# Tuning a minibinder against an OmpA-like domain-containing protein

The target is an OmpA-like domain-containing protein from a Flavobacteriales bacterium.

Target sequence: MKVEQRNGKVYVSLEAELLFPSGSAIVDEKGRELLAQLGMVIAEQQDLEIIIEGHTDSDKLVSPNFPHNNWELSVLRATSVLEIIRDVPGVNPSILTASGRGEFHPVDESDKSRNRRIEVILAPKLDALFDLLED

Starting minibinder: MSAEELQRVLREIYEEYESQGNPEGAMRAMKRAIRRAREEGGEDEDTDELFFRAYAFVLLQMVKFVLNQ

All structures and binding outcomes here are computed predictions, with no measurements behind them.

## The middle of helix 3 and its surroundings

Candidate 1. If we make E24T + L59F in the binder, do we lose predicted affinity?

Result: Yes, it falls sharply, and the starting design remains the current lead. There, binder Glu24 lies near the like-charged target Glu44, while binder Leu59 rests against target Val10, Leu48 and Leu122. The candidate cannot be placed reliably on the target, so crowding by the larger phenylalanine is only a guess.

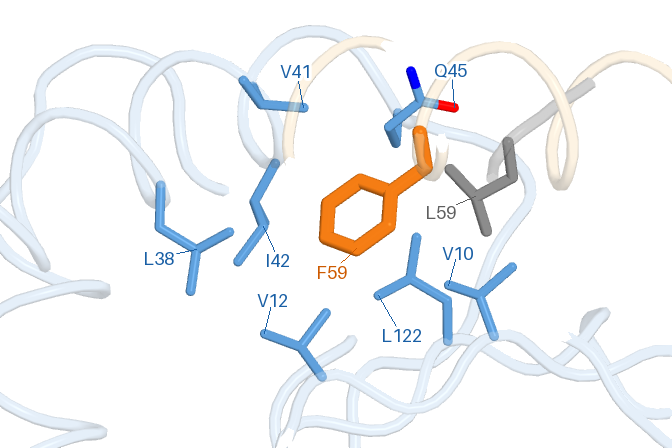
L59F is shown among target residues including Val10, Val41 and Leu122, with the old side chain gray, the new one orange and the target blue. In every panel, a dashed line is a polar contact in that particular model; the text goes by what most predictions agree on, which may be fewer bonds.

Candidate 2. Does E39Q + R53E tend to improve or spoil modelled binding?

Result: It tends to improve it, and this becomes the current lead. Binder Arg53 makes only a backbone hydrogen bond to target Gln5. Glu53 keeps it and adds hydrogen bonds to target Gln5 and the backbone of target Gly8. Binder position 39 has no lasting contact either way, so the new carboxylate, a good hydrogen-bond acceptor, is the likelier contributor.

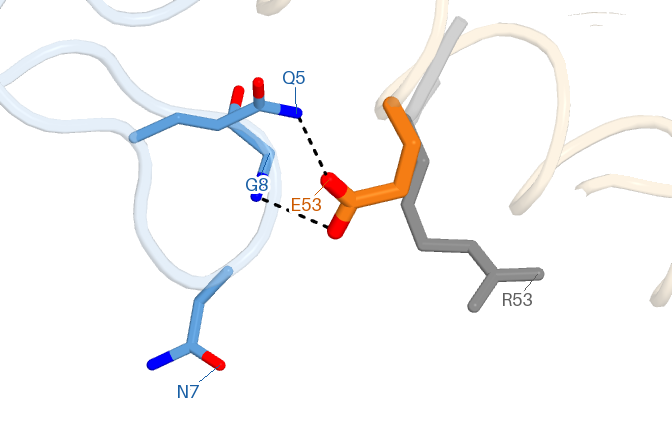
R53E is shown beside target Gln5, Asn7 and Gly8.

Candidate 3. Is the F51T + A56S variant predicted to bind more tightly than the current lead?

Result: No, less tightly. Binder Thr51 still meets target Leu126 and Phe130, though it offers less nonpolar surface than phenylalanine. Binder Ala56 sits against target Gln5, Gly8 and Lys9; serine hydrogen-bonds to Gln5 but loses Lys9. Binder Leu59 also parts from target Pro124. Either substitution could be loosening the fit.

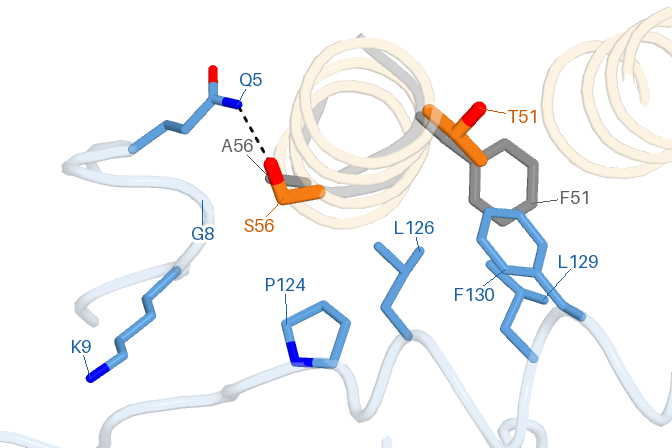
F51T + A56S is shown with target residues including Gln5, Gly8, Leu126 and Phe130.

Candidate 4. Is this binder improved by A56Q + F57Q?

Result: It appears not; predicted binding worsens. Binder Gln56 hydrogen-bonds to target Gln5, but binder Glu53 loses its bonds to target Gln5 and Gly8, suggesting that the longer side chain disturbs its neighbour. Binder position 57 gives up only a glancing contact with target Gln5.

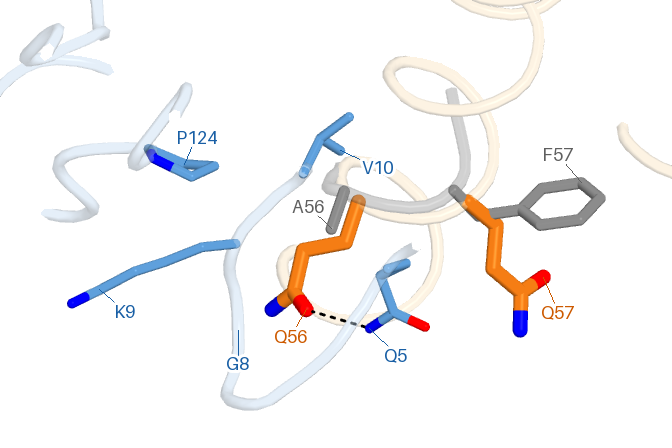
A56Q + F57Q is shown near target Gln5, Gly8, Lys9, Val10 and Pro124.

## Nonpolar contacts along helix 3

Candidate 5. If we make F51H + F52M, do we lose affinity?

Result: No, predicted affinity is about the same, and the current lead stays. Binder His51 lets go of target Leu126 and Phe130, while binder Met52 keeps target Leu126 but loses Pro124. The lost contacts do not explain the tie, though it suggests that neither phenylalanine is essential.

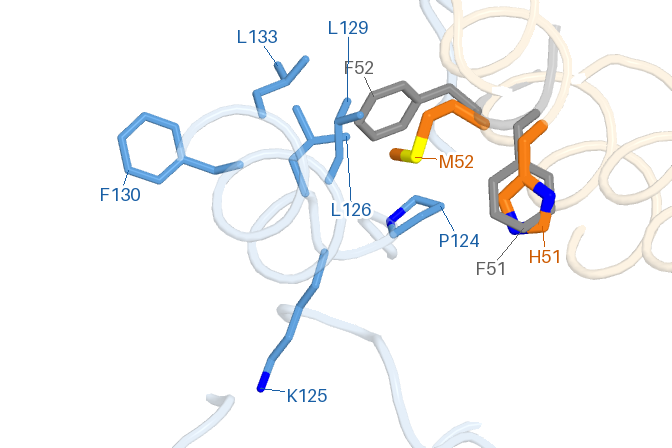
F51H + F52M is shown with target residues including Pro124, Leu126 and Phe130.

Candidate 6. Would A56N + L60R tend to help or harm binding?

Result: It is predicted to harm it greatly. In the current lead, binder Ala56 fits against target Gln5, Gly8 and Lys9, and binder Leu60 covers target Val3, Glu4 and Val10. No dependable bound arrangement emerges for the candidate. Extra bulk at 56 or a charge against the valines could be responsible.

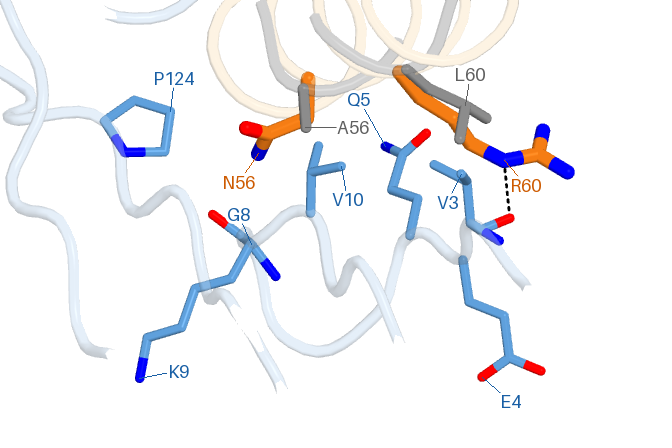
A56N + L60R is shown with target residues including Val3, Gln5, Gly8 and Val10.

Candidate 7. Does the F52W + V66L variant bind more tightly than the current lead?

Result: No, it is expected to bind less tightly. Binder Trp52 touches target Pro124 and Leu126 just as phenylalanine does. Binder Leu66 keeps target Val41 but loses Gln37, which binder Leu67 picks up, and binder Val63 leaves target Leu38. Neither enlarged side chain finds a new partner, so the added bulk may simply unsettle the helix.

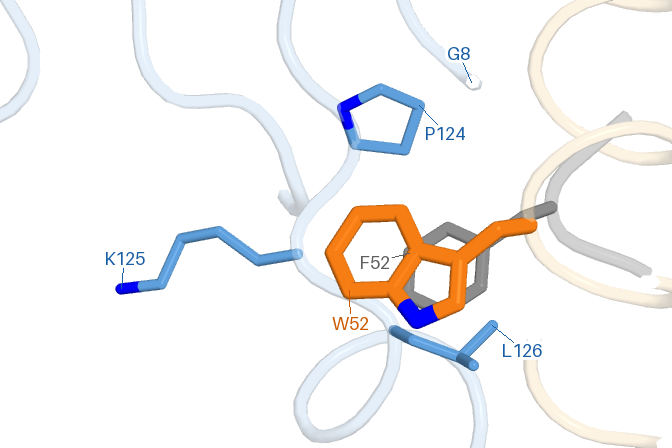
F52W is shown beside target Gly8, Pro124, Lys125 and Leu126.

Candidate 8. Is the binder improved by E24R + F52L?

Result: It appears so; predicted binding strengthens, and both substitutions are carried forward. On binder helix 2, Glu24 has no stable partner in the current lead, whereas Arg24 forms a salt bridge with target Glu44. Binder Leu52 keeps target Pro124 and trades Leu126 for Gly8. The charge pairing is a plausible cause, although the smaller leucine may also help.

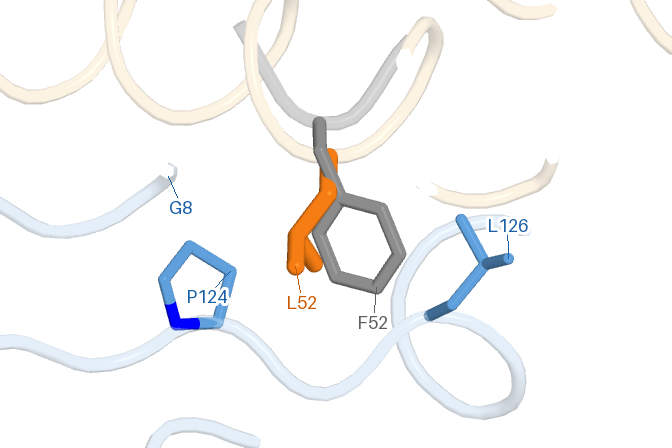
F52L is shown with target Gly8, Pro124 and Leu126.

Candidate 9. If we make A56Q + L67Y, does affinity suffer?

Result: Yes, computed affinity drops steeply. Binder Leu67 touches only target Met1; tyrosine also reaches target Leu34, Gln37 and Leu38 and hydrogen-bonds to the backbone there. Meanwhile, binder Gln56 bonds to target Gln5 and Gly8, and binder Glu53 loses those side-chain bonds. As in candidate 4, glutamine may be displacing Glu53, though the bulky tyrosine could carry its own cost.

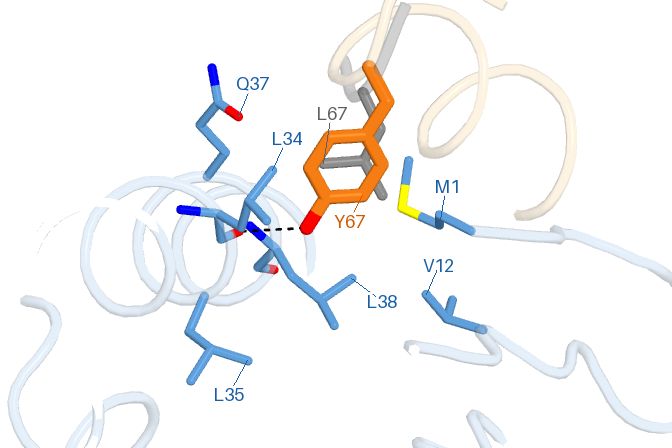
L67Y is shown with target residues including Met1, Leu34, Gln37 and Leu38.

## Helix 2 and the adjoining face of helix 3

Candidate 10. Does Q39R + D46E tend to improve or spoil binding?

Result: It tends to improve predicted binding and becomes the current lead. Neither position holds a persistent target contact before or after. Elsewhere, binder Lys31 gains a salt bridge with target Asp47, binder Arg35 meets target Leu129, and binder Tyr55 meets target Leu48 but loses its hydrogen bond to Gln45. The benefit may be indirect; the contacts do not show how it arises.

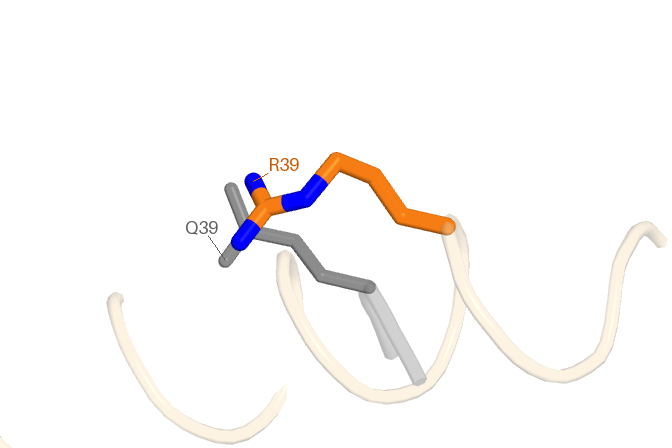
Q39R is shown with no target residue near enough to draw.

Candidate 11. Is the R38Y + F57A variant modelled to bind more tightly than the current lead?

Result: No, less tightly. Binder Tyr38 lies against target Phe130 as arginine does, and binder position 57 still only grazes target Gln5. However, binder Ile34 loses target Phe130, and binder Arg35 loses target Leu129. The rigid ring may seat helix 2 less well, though its effect is not isolated.

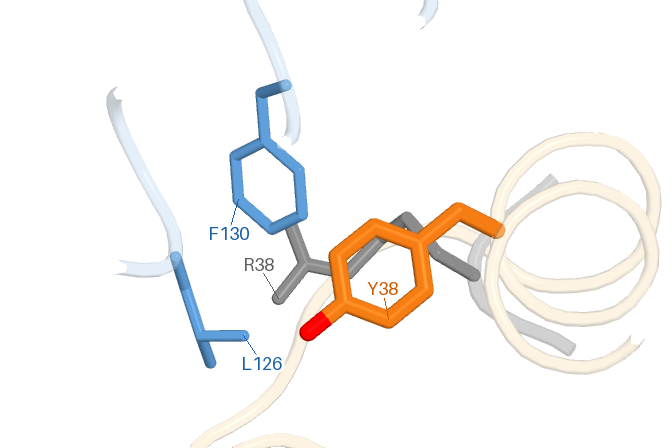
R38Y is shown beside target Leu126 and Phe130.

Candidate 12. Does K31H + M62E improve the binder?

Result: It appears not; modelled binding weakens. Binder Lys31 hydrogen-bonds to target Gln45, pairs with Asp47 and touches Leu129, whereas the shorter, mostly neutral histidine just brushes Gln45. Binder Met62 rests on target Val41; glutamate instead bonds to target Gln45 and lies near the negative Glu44. Both substitutions probably suit this acidic patch poorly.

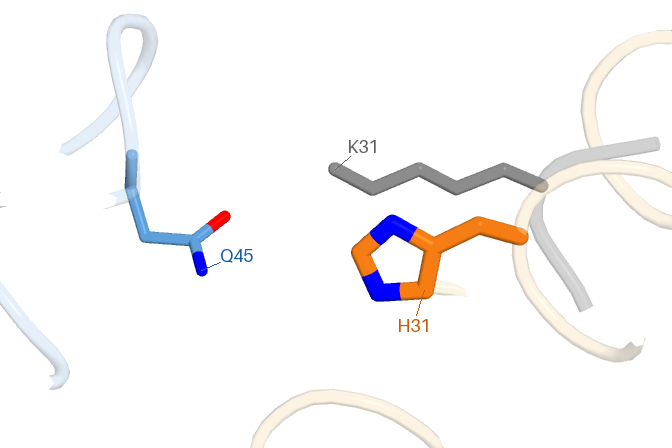
K31H is shown near target Gln45, with the old binder laid onto the new pose.

Candidate 13. If we make E53L + Y55H, do we lose affinity?

Result: Yes, predicted affinity falls a long way. Binder Leu53 keeps the backbone hydrogen bond to target Gln5, but its side chain cannot replace glutamate's bonds. Binder Tyr55 hydrogen-bonds to target Asp47 and nestles against Leu48, Pro124 and Leu129; histidine retains only Pro124. Both losses probably matter.

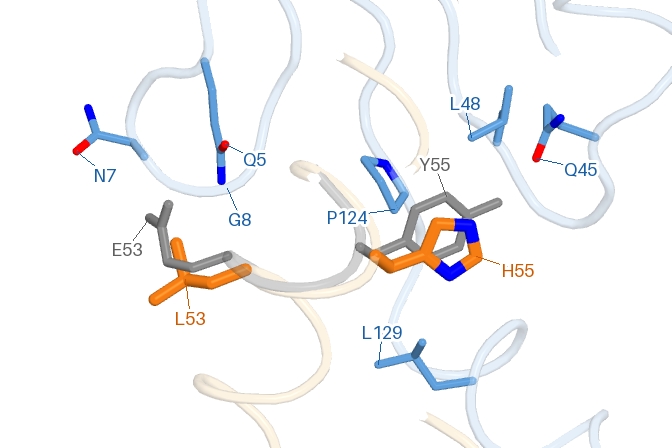
E53L + Y55H is shown with target residues including Gln5, Gly8, Leu48 and Pro124.

## Around target Val10 and Val41

Candidate 14. Would A37I + V66A tend to strengthen or weaken binding?

Result: It is predicted to strengthen it, giving a new current lead. Binder position 37 has no settled target contact in either form. Binder Val66 presses on target Gln37 and Val41, which alanine only skims. The contacts do not explain the gain; alanine's preference for helices or better packing within the binder might.

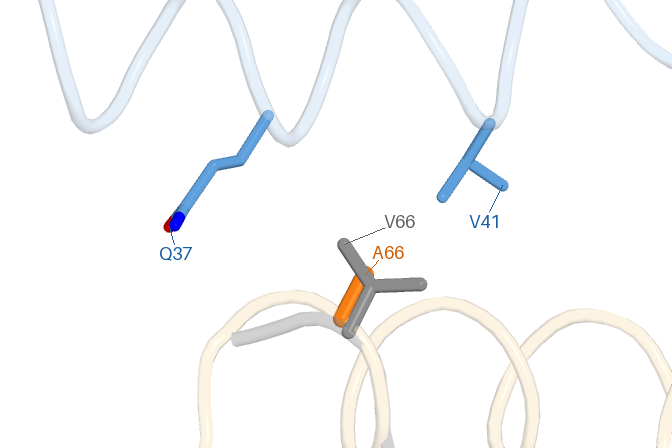
V66A is shown beside target Gln37 and Val41.

Candidate 15. Does the F51K + L59V variant hold the target more tightly than the current lead does?

Result: No, far less tightly in the prediction. Binder Val59 still touches target Val10 and Leu122, but valine is shorter than leucine and less suited to a helix. Binder Lys51 keeps target Phe130 and swaps Leu126 for Leu129, bringing a charge to a nonpolar patch. Binder Lys31 also loses its salt bridge with target Asp47. Either substitution could drive the loss.

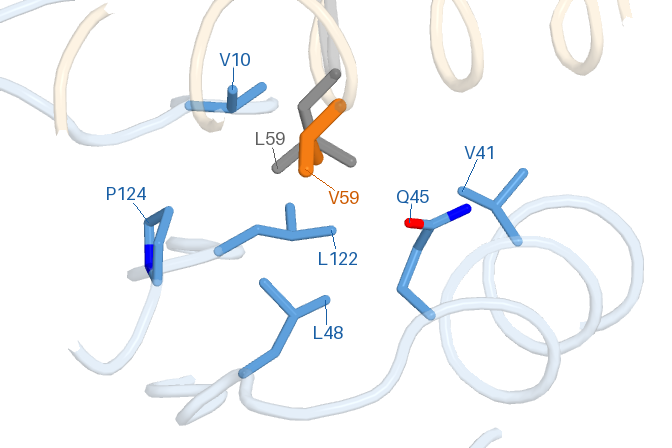
L59V is shown with target residues including Val10, Leu48 and Leu122.

Candidate 16. Is this binder improved by L60A + Q61D?

Result: It appears not; predicted binding hardly changes, and the current lead stays. Binder Ala60 keeps target Val10 but gives up Val3 and Glu4, while binder Leu59 gains target Leu48. Binder position 61 makes no regular contact either way. Leucine's full bulk at 60 seems dispensable.

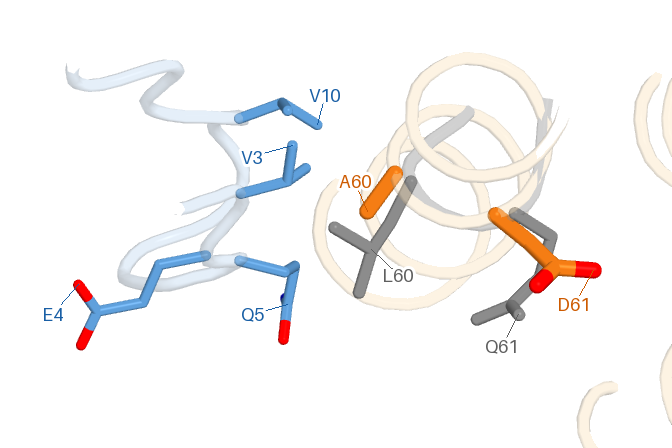
L60A + Q61D is shown with target Val3, Glu4, Gln5 and Val10.

## The whole interface

The best design is candidate 14, predicted to bind far better than the start. It carries E24R + A37I + E39R + D46E + F52L + R53E + V66A.

Final sequence: MSAEELQRVLREIYEEYESQGNPRGAMRAMKRAIRRIRREGGEDEETDELFLEAYAFVLLQMVKFALNQ

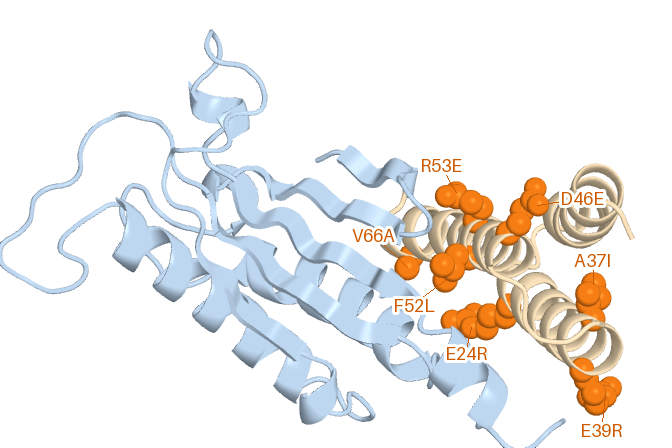
The final complex is shown with the target pale blue, the binder pale orange and side chains that differ from the start as orange spheres.

Because substitutions come in pairs, preferences at single positions are inferences. On binder helix 3, the predictions favor Glu53 for hydrogen bonds to target Gln5 and Gly8, with a small Ala56 beside it. They also favor binder Tyr55, which bonds to target Asp47 while its ring meets nonpolar neighbours, and binder Leu59 against target Val10 and Leu122. Leucine suffices at binder position 52, and alanine at 60 and 66.

On helix 2, the predictions favor positive side chains facing target acids: binder Arg24 with target Glu44, and binder Lys31 with target Asp47. In the final model, binder Arg39 also pairs with target Glu134, while binder Ile34, Arg35, Arg38 and Phe51 gather around target Phe130.

The predictions disfavor designs with larger polar residues at binder position 56, phenylalanine or valine at 59, added bulk at both 52 and 66, positive charge at 51 or 60, or a new acid beside target Glu44. Added contacts alone do not ensure better predicted binding, especially when those of binder Glu53 or Lys31 are lost in exchange.